# Designing a minibinder for a clostridial DUF3343 protein

A tyrosine in the tail of the chain, just after a proline, marks one end of the binding site on this DUF3343 domain-containing protein from an unclassified Clostridium. From there the site runs across exposed strands to a helix bearing charged side chains.

Target: MEQVRHYVLFPSHTEGMKLEGLLKKGKIKYTIVPTPRELSASCGISIMYDIQDEEKIKCIINNNSVNTLGLHSVNKKITNPYLG

Starting binder, 93 residues: GTYTITVEPWIDDDGNHLVNITLHDEDDGIWYNFSVFLTPDEGGNPDVLLAFIDDPENYSSRSARAFVSDDDSREVLLENRDEIRAAFLESIQ

Structure prediction before any mutation:
């Protein structure tokens, strides 16, 4: 099913791990996913998040000086490979 | 804690195959996420993920790779293996 999905990109695995820890501490739902191919980045993983948390995530990034490559929204198609 | 557990297998239009395992601790509100990245030649076999769930310390990094950030996240995974297995099996029914 095609849906708009929201991602934080980062320049390195180290910055991604830093953001993950801060999101966990902030009790924010997050998902570690491959970086969408449309979004060029040096790191192959990204953090997918729910749009309702976007403003909280921006605050966390700014308040903790996390080095990111920005927040991006992409239309993605995903399926469950085990259901056929 | 008391956990709400979700297991979501997915493949995207870039060909990536993941199983996202999410636990929400209902007592303190903390989210734990374990993303298991599967290779194309092994990921279609659900036994690959089941083997990871049963022994996450010994899974091969070539065929399945999990992003586990710290010891607490690892302990939550180990503590809830039976429930995670059940959620995965339900997700593929």
């Amino acid at each position: 099913m095609e849906q708009v999905r929201h991602y934080v990109l980062f320049p390195s695995h180290t910055e991604g791990m830093k953001l993950e820890g801060l999101l966990k501490k902030g009790k924010i739902k997050y998902t570690i996913v491959p970086t969408p191919r449309e979004l060029s980045a040096s790191c192959g993983i990204s953090i997918m998040y729910d749009i309702q948390d976007e403003e909280k995530i921006k605050c966390i990034i700014n308040n903790n000086s996390v080095n990111t490559l920005g927040l991006h929204s992409v239309n993605k198609k995903i399926t469950n490979p085990y259901l056929g | 804690g008391t956990y709400t557990i979700t297991v979501e297998p997915w493949i995207d239009d870039d060909g990536n195959h993941l199983v996202n395992i999410t636990l929400h601790d209902e007592d303190d509100g903390i989210w734990y996420n374990f993303s298991v990245f599967l290779t194309p030649d092994e990921g279609g076999n659900p036994d690959v993920l089941l083997a990871f769930i049963d022994d996450p310390e010994n899974y091969s990094s070539r065929s399945a790779r999990a992003f586990v950030s710290d010891d607490d996240s690892r302990e939550v995974l180990l503590e809830n293996r039976d429930e995670i297995r059940a959620a995965f099996l339900e997700s593929i029914q």

All structures and outcomes here come from a computer model and are untested in the lab. Each variant is compared with the parent, the best design up to that point.

## D72E

Asp72, in the binder's second helix, has no steady contact with the target. Lengthening it to glutamate is predicted to strengthen binding, and the variant becomes the parent. Glu72 makes no steady contact either, but nearby binder Asp70 gains a salt bridge to target Lys24, so the benefit may be indirect.

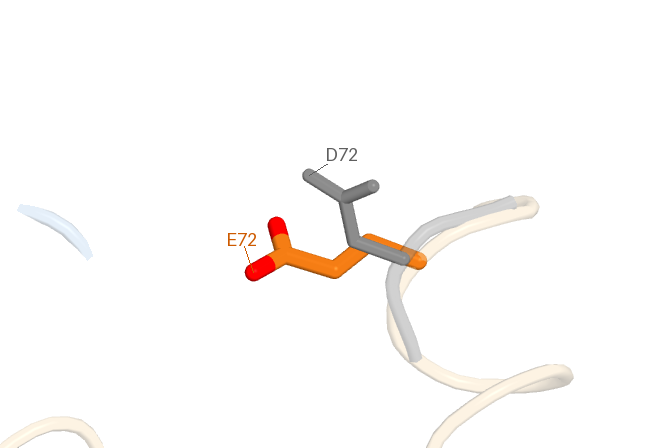
D72E, with the old side chain gray and the new one orange; target residues are blue in close-ups, but none is near enough to appear here. In every panel, a dashed line is a polar contact in that particular model; a bond that most other predictions lack is treated as absent in the text.

## P9H + H17L + L38S + F88Y

All of these binder residues meet target Tyr82, Leu38 only faintly. Pro9 also rests on target Asn80, and His17 on Pro81. The swaps are predicted to weaken binding sharply, and are dropped.

His9 still reaches Tyr82, but Leu17, Ser38 and Tyr88 do not, and binder Asp13 loses its backbone-to-backbone hydrogen bond with target Lys77. Stripping the pocket around the tyrosine probably hurts, though no single swap can be blamed.

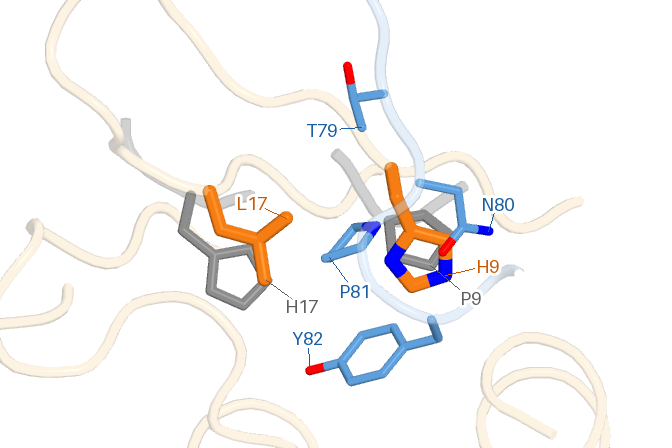
P9H and H17L beside target Thr79, Asn80, Pro81 and Tyr82.

## F67H

Phe67, on the binder's fourth strand, leans against target His13, Ile32 and Ile45. Histidine here is expected to strengthen binding, and it is carried forward.

His67 keeps the Ile32 contact and hydrogen-bonds to target Glu20, which binder Ser69 releases. Binder Glu72 now forms a salt bridge with target Lys24. A polar ring plausibly suits this border between greasy and charged surface, since it can both pack and donate a hydrogen bond.

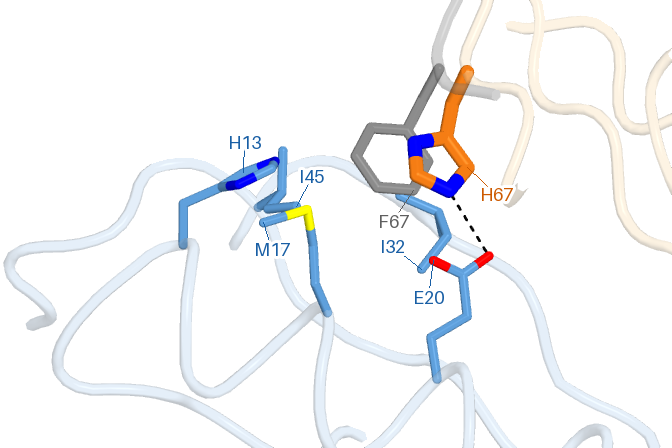
F67H among target His13, Met17, Glu20, Ile32 and Ile45.

## N33H

On the binder's third strand, Asn33 lies against target Tyr30 and Thr31 and hydrogen-bonds to the backbone of Ile32. The model predicts weaker binding with histidine, so asparagine stays.

His33 bonds to the Tyr30 backbone instead and loses touch with Thr31 and Ile32. The ring may fit this strand edge less comfortably than a small amide.

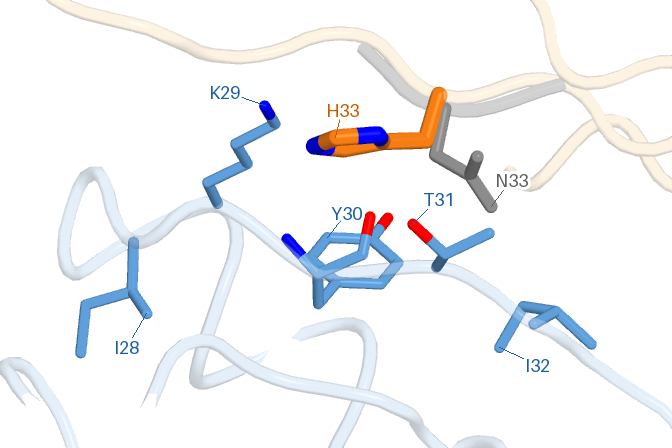
N33H along the target stretch from Ile28 to Ile32.

## D12P + D14E + G44S + I92V

Binder Asp12 touches target Lys76, while Asp14 forms a salt bridge with that lysine and hydrogen-bonds with Arg37. Binder Gly44 grazes target Pro81 and Tyr82, and Ile92 sits against Tyr82. Predicted binding is far weaker, and the parent stands.

Glu14 trades Lys76 for a salt bridge to Arg37, Pro12 hardly makes contact, and Ser44 makes none that lasts. Val92 still reaches Tyr82. Binder Asp13 loses its backbone pairing with target Lys77 and approaches the like-charged Glu38, suggesting that the acidic turn has slipped.

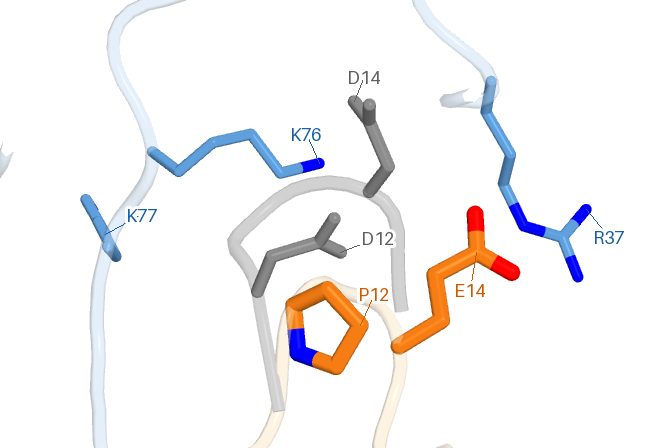
D14E and D12P near target Arg37, Lys76 and Lys77, with the old binder laid onto the new pose.

## L18V

Leu18, on the binder's second strand, covers target Val33 and Pro34. Shortening it to valine leaves predicted binding about the same, and the parent is retained. Val18 touches only Pro34, but binder Phe37 picks up Val33, perhaps making up the difference.

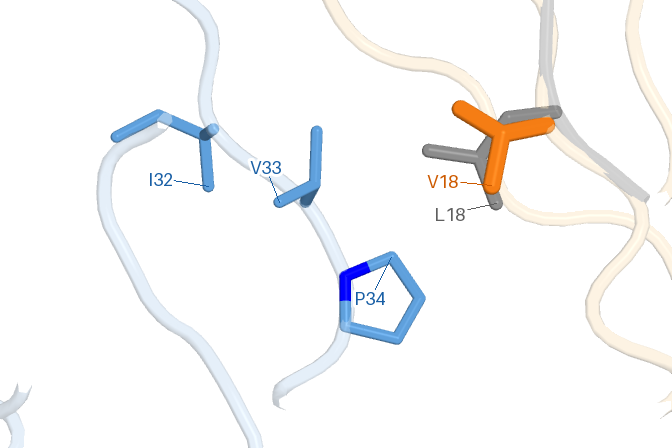
L18V facing target Ile32, Val33 and Pro34.

## I30G

The binder's Ile30, on its third strand, rests against target Lys24. Removing the side chain is predicted to weaken binding, so the swap is discarded.

Gly30 merely brushes target Lys27. The isoleucine probably makes useful contact with the hydrocarbon stem of Lys24, and glycine also tends to destabilize a strand.

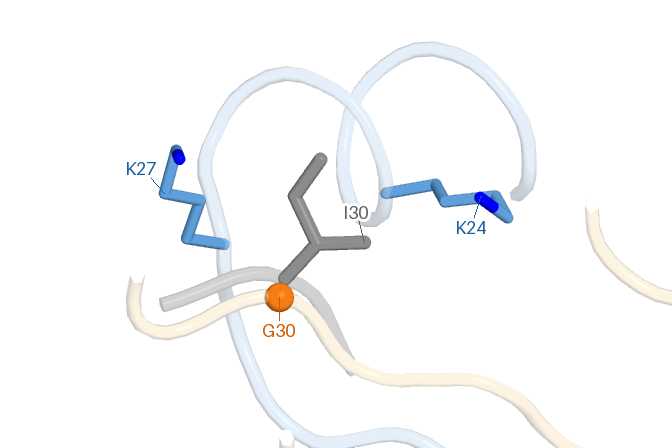
I30G next to target Lys24 and Lys27.

## L38Y

Binder Leu38, further along the same strand, only skims target Tyr82. With tyrosine in its place, modelled binding weakens, and leucine is kept.

Tyr38 finds no steady partner. Binder Phe37 gains hydrophobic contacts while Trp10 loses target Arg5, a mixed picture that does not clearly explain the result.

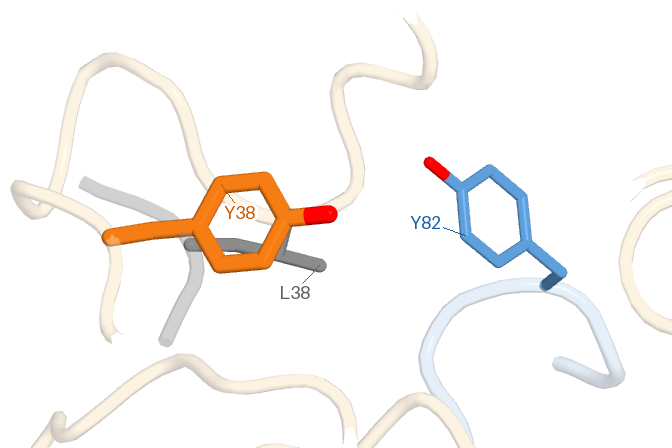
L38Y near target Tyr82.

## D12E + L18M + G29S + Q93R

Binder Asp12 contacts target Lys76, and Leu18 covers Val33 and Pro34. Binder Gly29 and Gln93 lightly touch target Lys27 and Leu83, respectively. Together the swaps are expected to weaken binding greatly, and none is adopted.

Glu12 gains salt bridges to target Arg5 and Lys76, Met18 and Ser29 keep the old contacts, and Arg93 has no steady partner. However, binder Asp13 loses its Lys76 salt bridge and nears target Glu38, while Asp14 loses a hydrogen bond to the Arg37 backbone. The new ion pairs may come at their neighbors' expense.

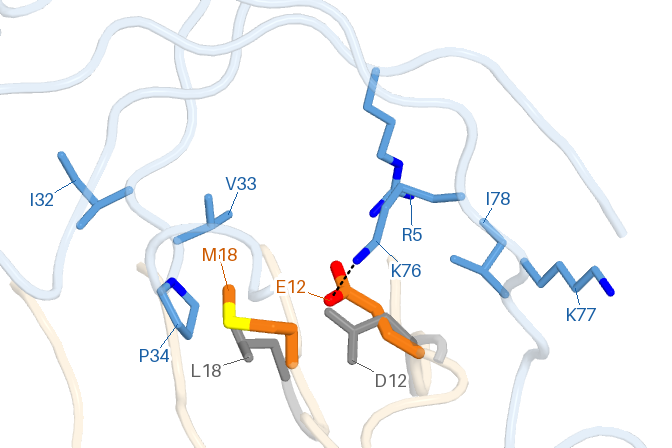
D12E and L18M with target residues including Arg5, Val33, Pro34 and Lys76.

## P9S

Pro9, on the binder's first strand, nestles against target Asn80 and Tyr82. This single swap is predicted to weaken binding severely, so proline remains.

Ser9 keeps Tyr82 but loses Asn80, and the effects spread. Binder Asp12 leaves target Lys76, and Asp13 loses its hydrogen bonds to Lys77 while moving near Glu38. Proline's rigid ring probably positions the strand leading into the acidic turn, which would also fit the similar shifts in the variant containing P9H.

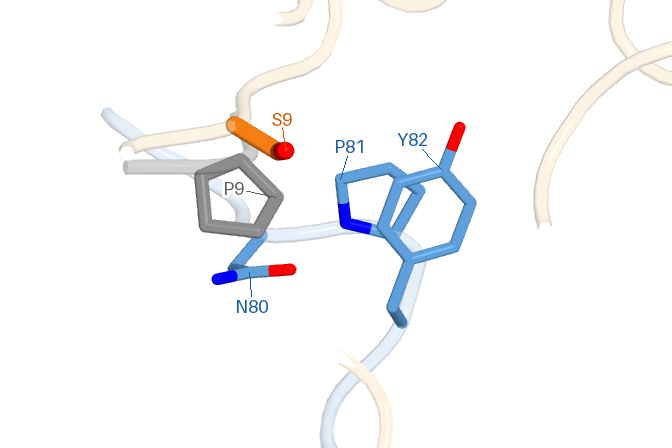
P9S against target Asn80, Pro81 and Tyr82.

## D13E + S35Q + P46V + Q93M

Binder Asp13 forms a salt bridge with target Lys76 and hydrogen-bonds to the Lys77 backbone. Binder Ser35 bonds to the backbone of target Ile32, Pro46 contacts Tyr82, and Gln93 grazes Leu83. The model predicts much weaker binding, leaving the parent in place.

Glu13 keeps the salt bridge but loses Lys77 and sits close to target Glu38. Gln35 preserves its hydrogen bond, while Val46 and Met93 have no steady contacts. The longer acid and the lost packing on Tyr82 could each contribute.

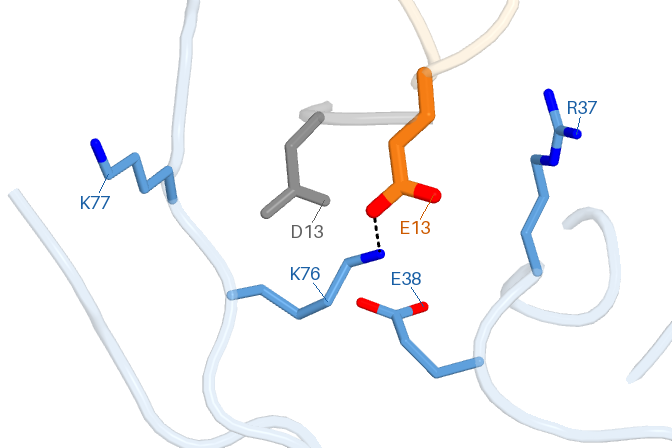
D13E among target Arg37, Glu38, Lys76 and Lys77.

## W10Y + N33F + S35T + F37A

The binder's Trp10 spans target Arg5, Val33 and Ile78. Binder Asn33 and Ser35 hydrogen-bond to the backbone of target Ile32, and Phe37 rests on Pro34. A large loss of binding is predicted, and the variant is set aside.

Tyr10 hydrogen-bonds to Arg5 and keeps Ile78 but gives up Val33, and Ala37 loses contact. Thr35 retains its bond to Ile32, whereas Phe33 only packs. Uncovering the target's hydrophobic Val33 and Pro34 is a plausible cause, though the swaps cannot be separated.

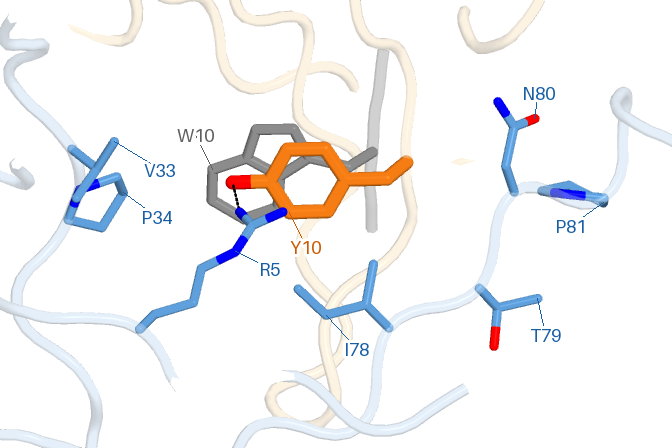
W10Y with target Arg5, Val33, Pro34 and the stretch from Ile78 to Pro81.

## I11A + L18V + I84V + S91A

Binder Ile11 pairs its backbone with target Thr79 and touches Pro81, while Leu18 covers Val33 and Pro34. In the binder's second helix, Ile84 has no steady target contact and Ser91 brushes target Asn80 and Leu83. These swaps are predicted to strengthen binding, and the variant takes over as parent.

Ala11 keeps the isoleucine's contacts, Val18 holds Pro34, and the Ala91 backbone hydrogen-bonds to Asn80. Binder Trp10 now reaches target Pro34, and Asp12 gains a salt bridge to Lys76. Smaller side chains may let the binder settle more snugly. L18V alone made little difference, but the credit cannot be assigned further.

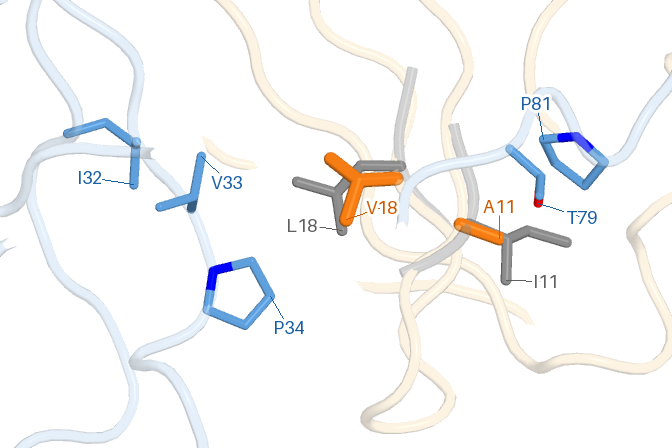
I11A and L18V beside target Ile32, Val33, Pro34, Thr79 and Pro81.

## D13N + D14N + D70Q + I92V

Binder Asp13 and Asp14 form salt bridges with target Lys76, as Asp70 does with Lys24. Binder Ile92 lies against target Tyr82. Computed binding weakens drastically, and the parent is unchanged.

The neutral amides lose those salt bridges, although Gln70 finds hydrogen bonds to target Met17 and Lys24. Asn13 no longer pairs with target Lys77, and binder His17 lets go of Tyr82, which Val92 still touches. Removing negative charge opposite the lysines is the likeliest explanation.

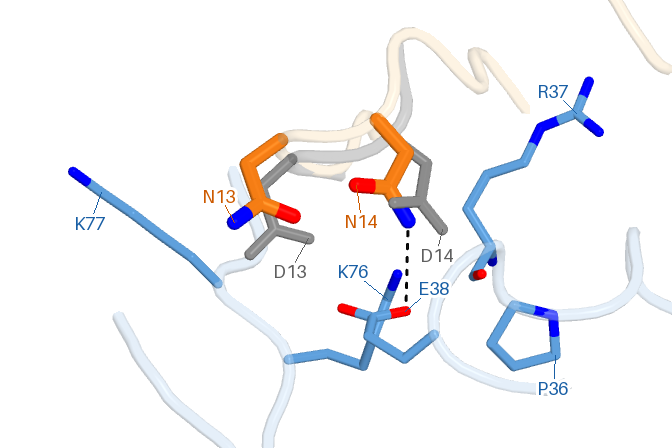
D14N and D13N near target Pro36, Arg37, Glu38, Lys76 and Lys77.

## D28E

Asp28, in a binder loop, hydrogen-bonds to target Lys27 through its backbone. Glutamate brings no appreciable change in predicted binding and is not kept. Glu28 makes the same bond, as one would expect when the side chain plays no direct part.

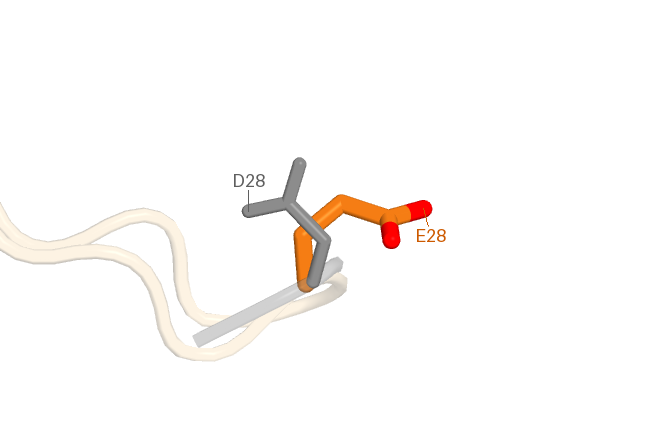
D28E, with no target residue close enough to be drawn.

## N45R

The binder's loop residue Asn45 makes only glancing contact with target Tyr82. Binding is predicted to stay much the same with arginine, so the parent holds. Arg45 is just as peripheral, which probably explains the tolerance.

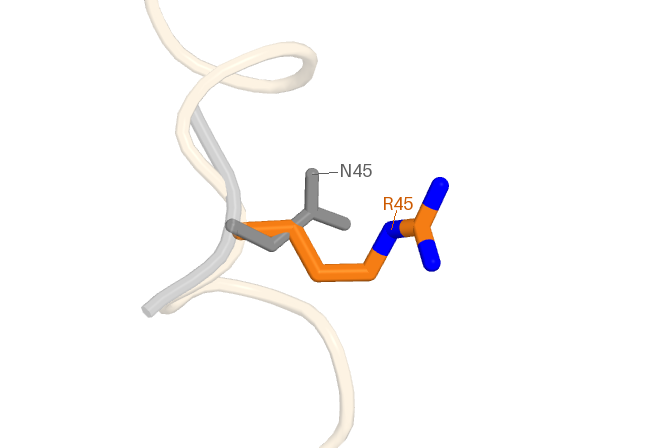
N45R, with no target residue within drawing range.

## What this target wants

The best design carries I11A + L18V + F67H + D72E + I84V + S91A. It is predicted to bind far more strongly than the starting binder, with a confidently modelled interface.

Final binder: GTYTITVEPWADDDGNHVVNITLHDEDDGIWYNFSVFLTPDEGGNPDVLLAFIDDPENYSSRSARAHVSDDESREVLLENRDEVRAAFLEAIQ

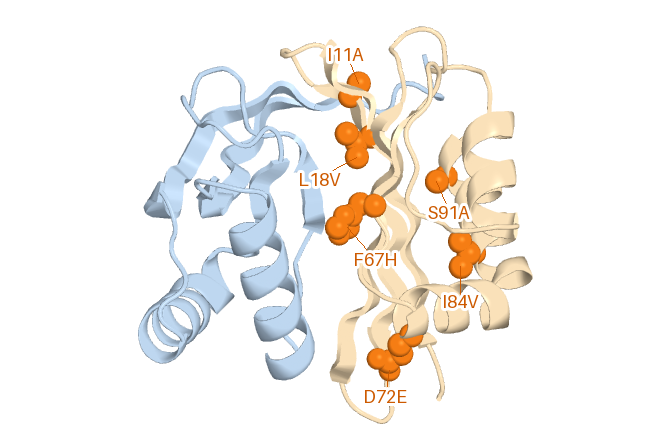
The final complex, with the target pale blue, the binder pale orange and the changed side chains as orange spheres.

The predictions favor enclosing target Tyr82 with binder Pro9, His17, Phe88 and Ile92, with the clearest evidence for the proline. Next to these, binder position 11 pairs its backbone with target Thr79, and alanine is enough. Target Val33 and Pro34 suit hydrophobic cover from binder Trp10 and Phe37, plus leucine or valine at 18. Along the target strand from Tyr30 to Ile32, small polar residues such as binder Asn33 and Ser35 supply hydrogen bonds to the backbone.

The target's lysines call for acids. Binder Asp12, Asp13 and Asp14 gather around Lys76, with Asp13 also pairing with the Lys77 backbone. Target Lys24 takes binder Asp70 and Glu72 at its charge and Ile30 alongside, while target Glu20 favors histidine over phenylalanine at binder position 67.

The model argues against replacing binder Pro9, removing the side chain at 30, or placing histidine at 33 or tyrosine at 38. Above all, it cautions against disturbing the binder's aspartate turn: every variant that lengthens, neutralizes or otherwise replaces those residues, always alongside other swaps, is predicted to bind far more weakly.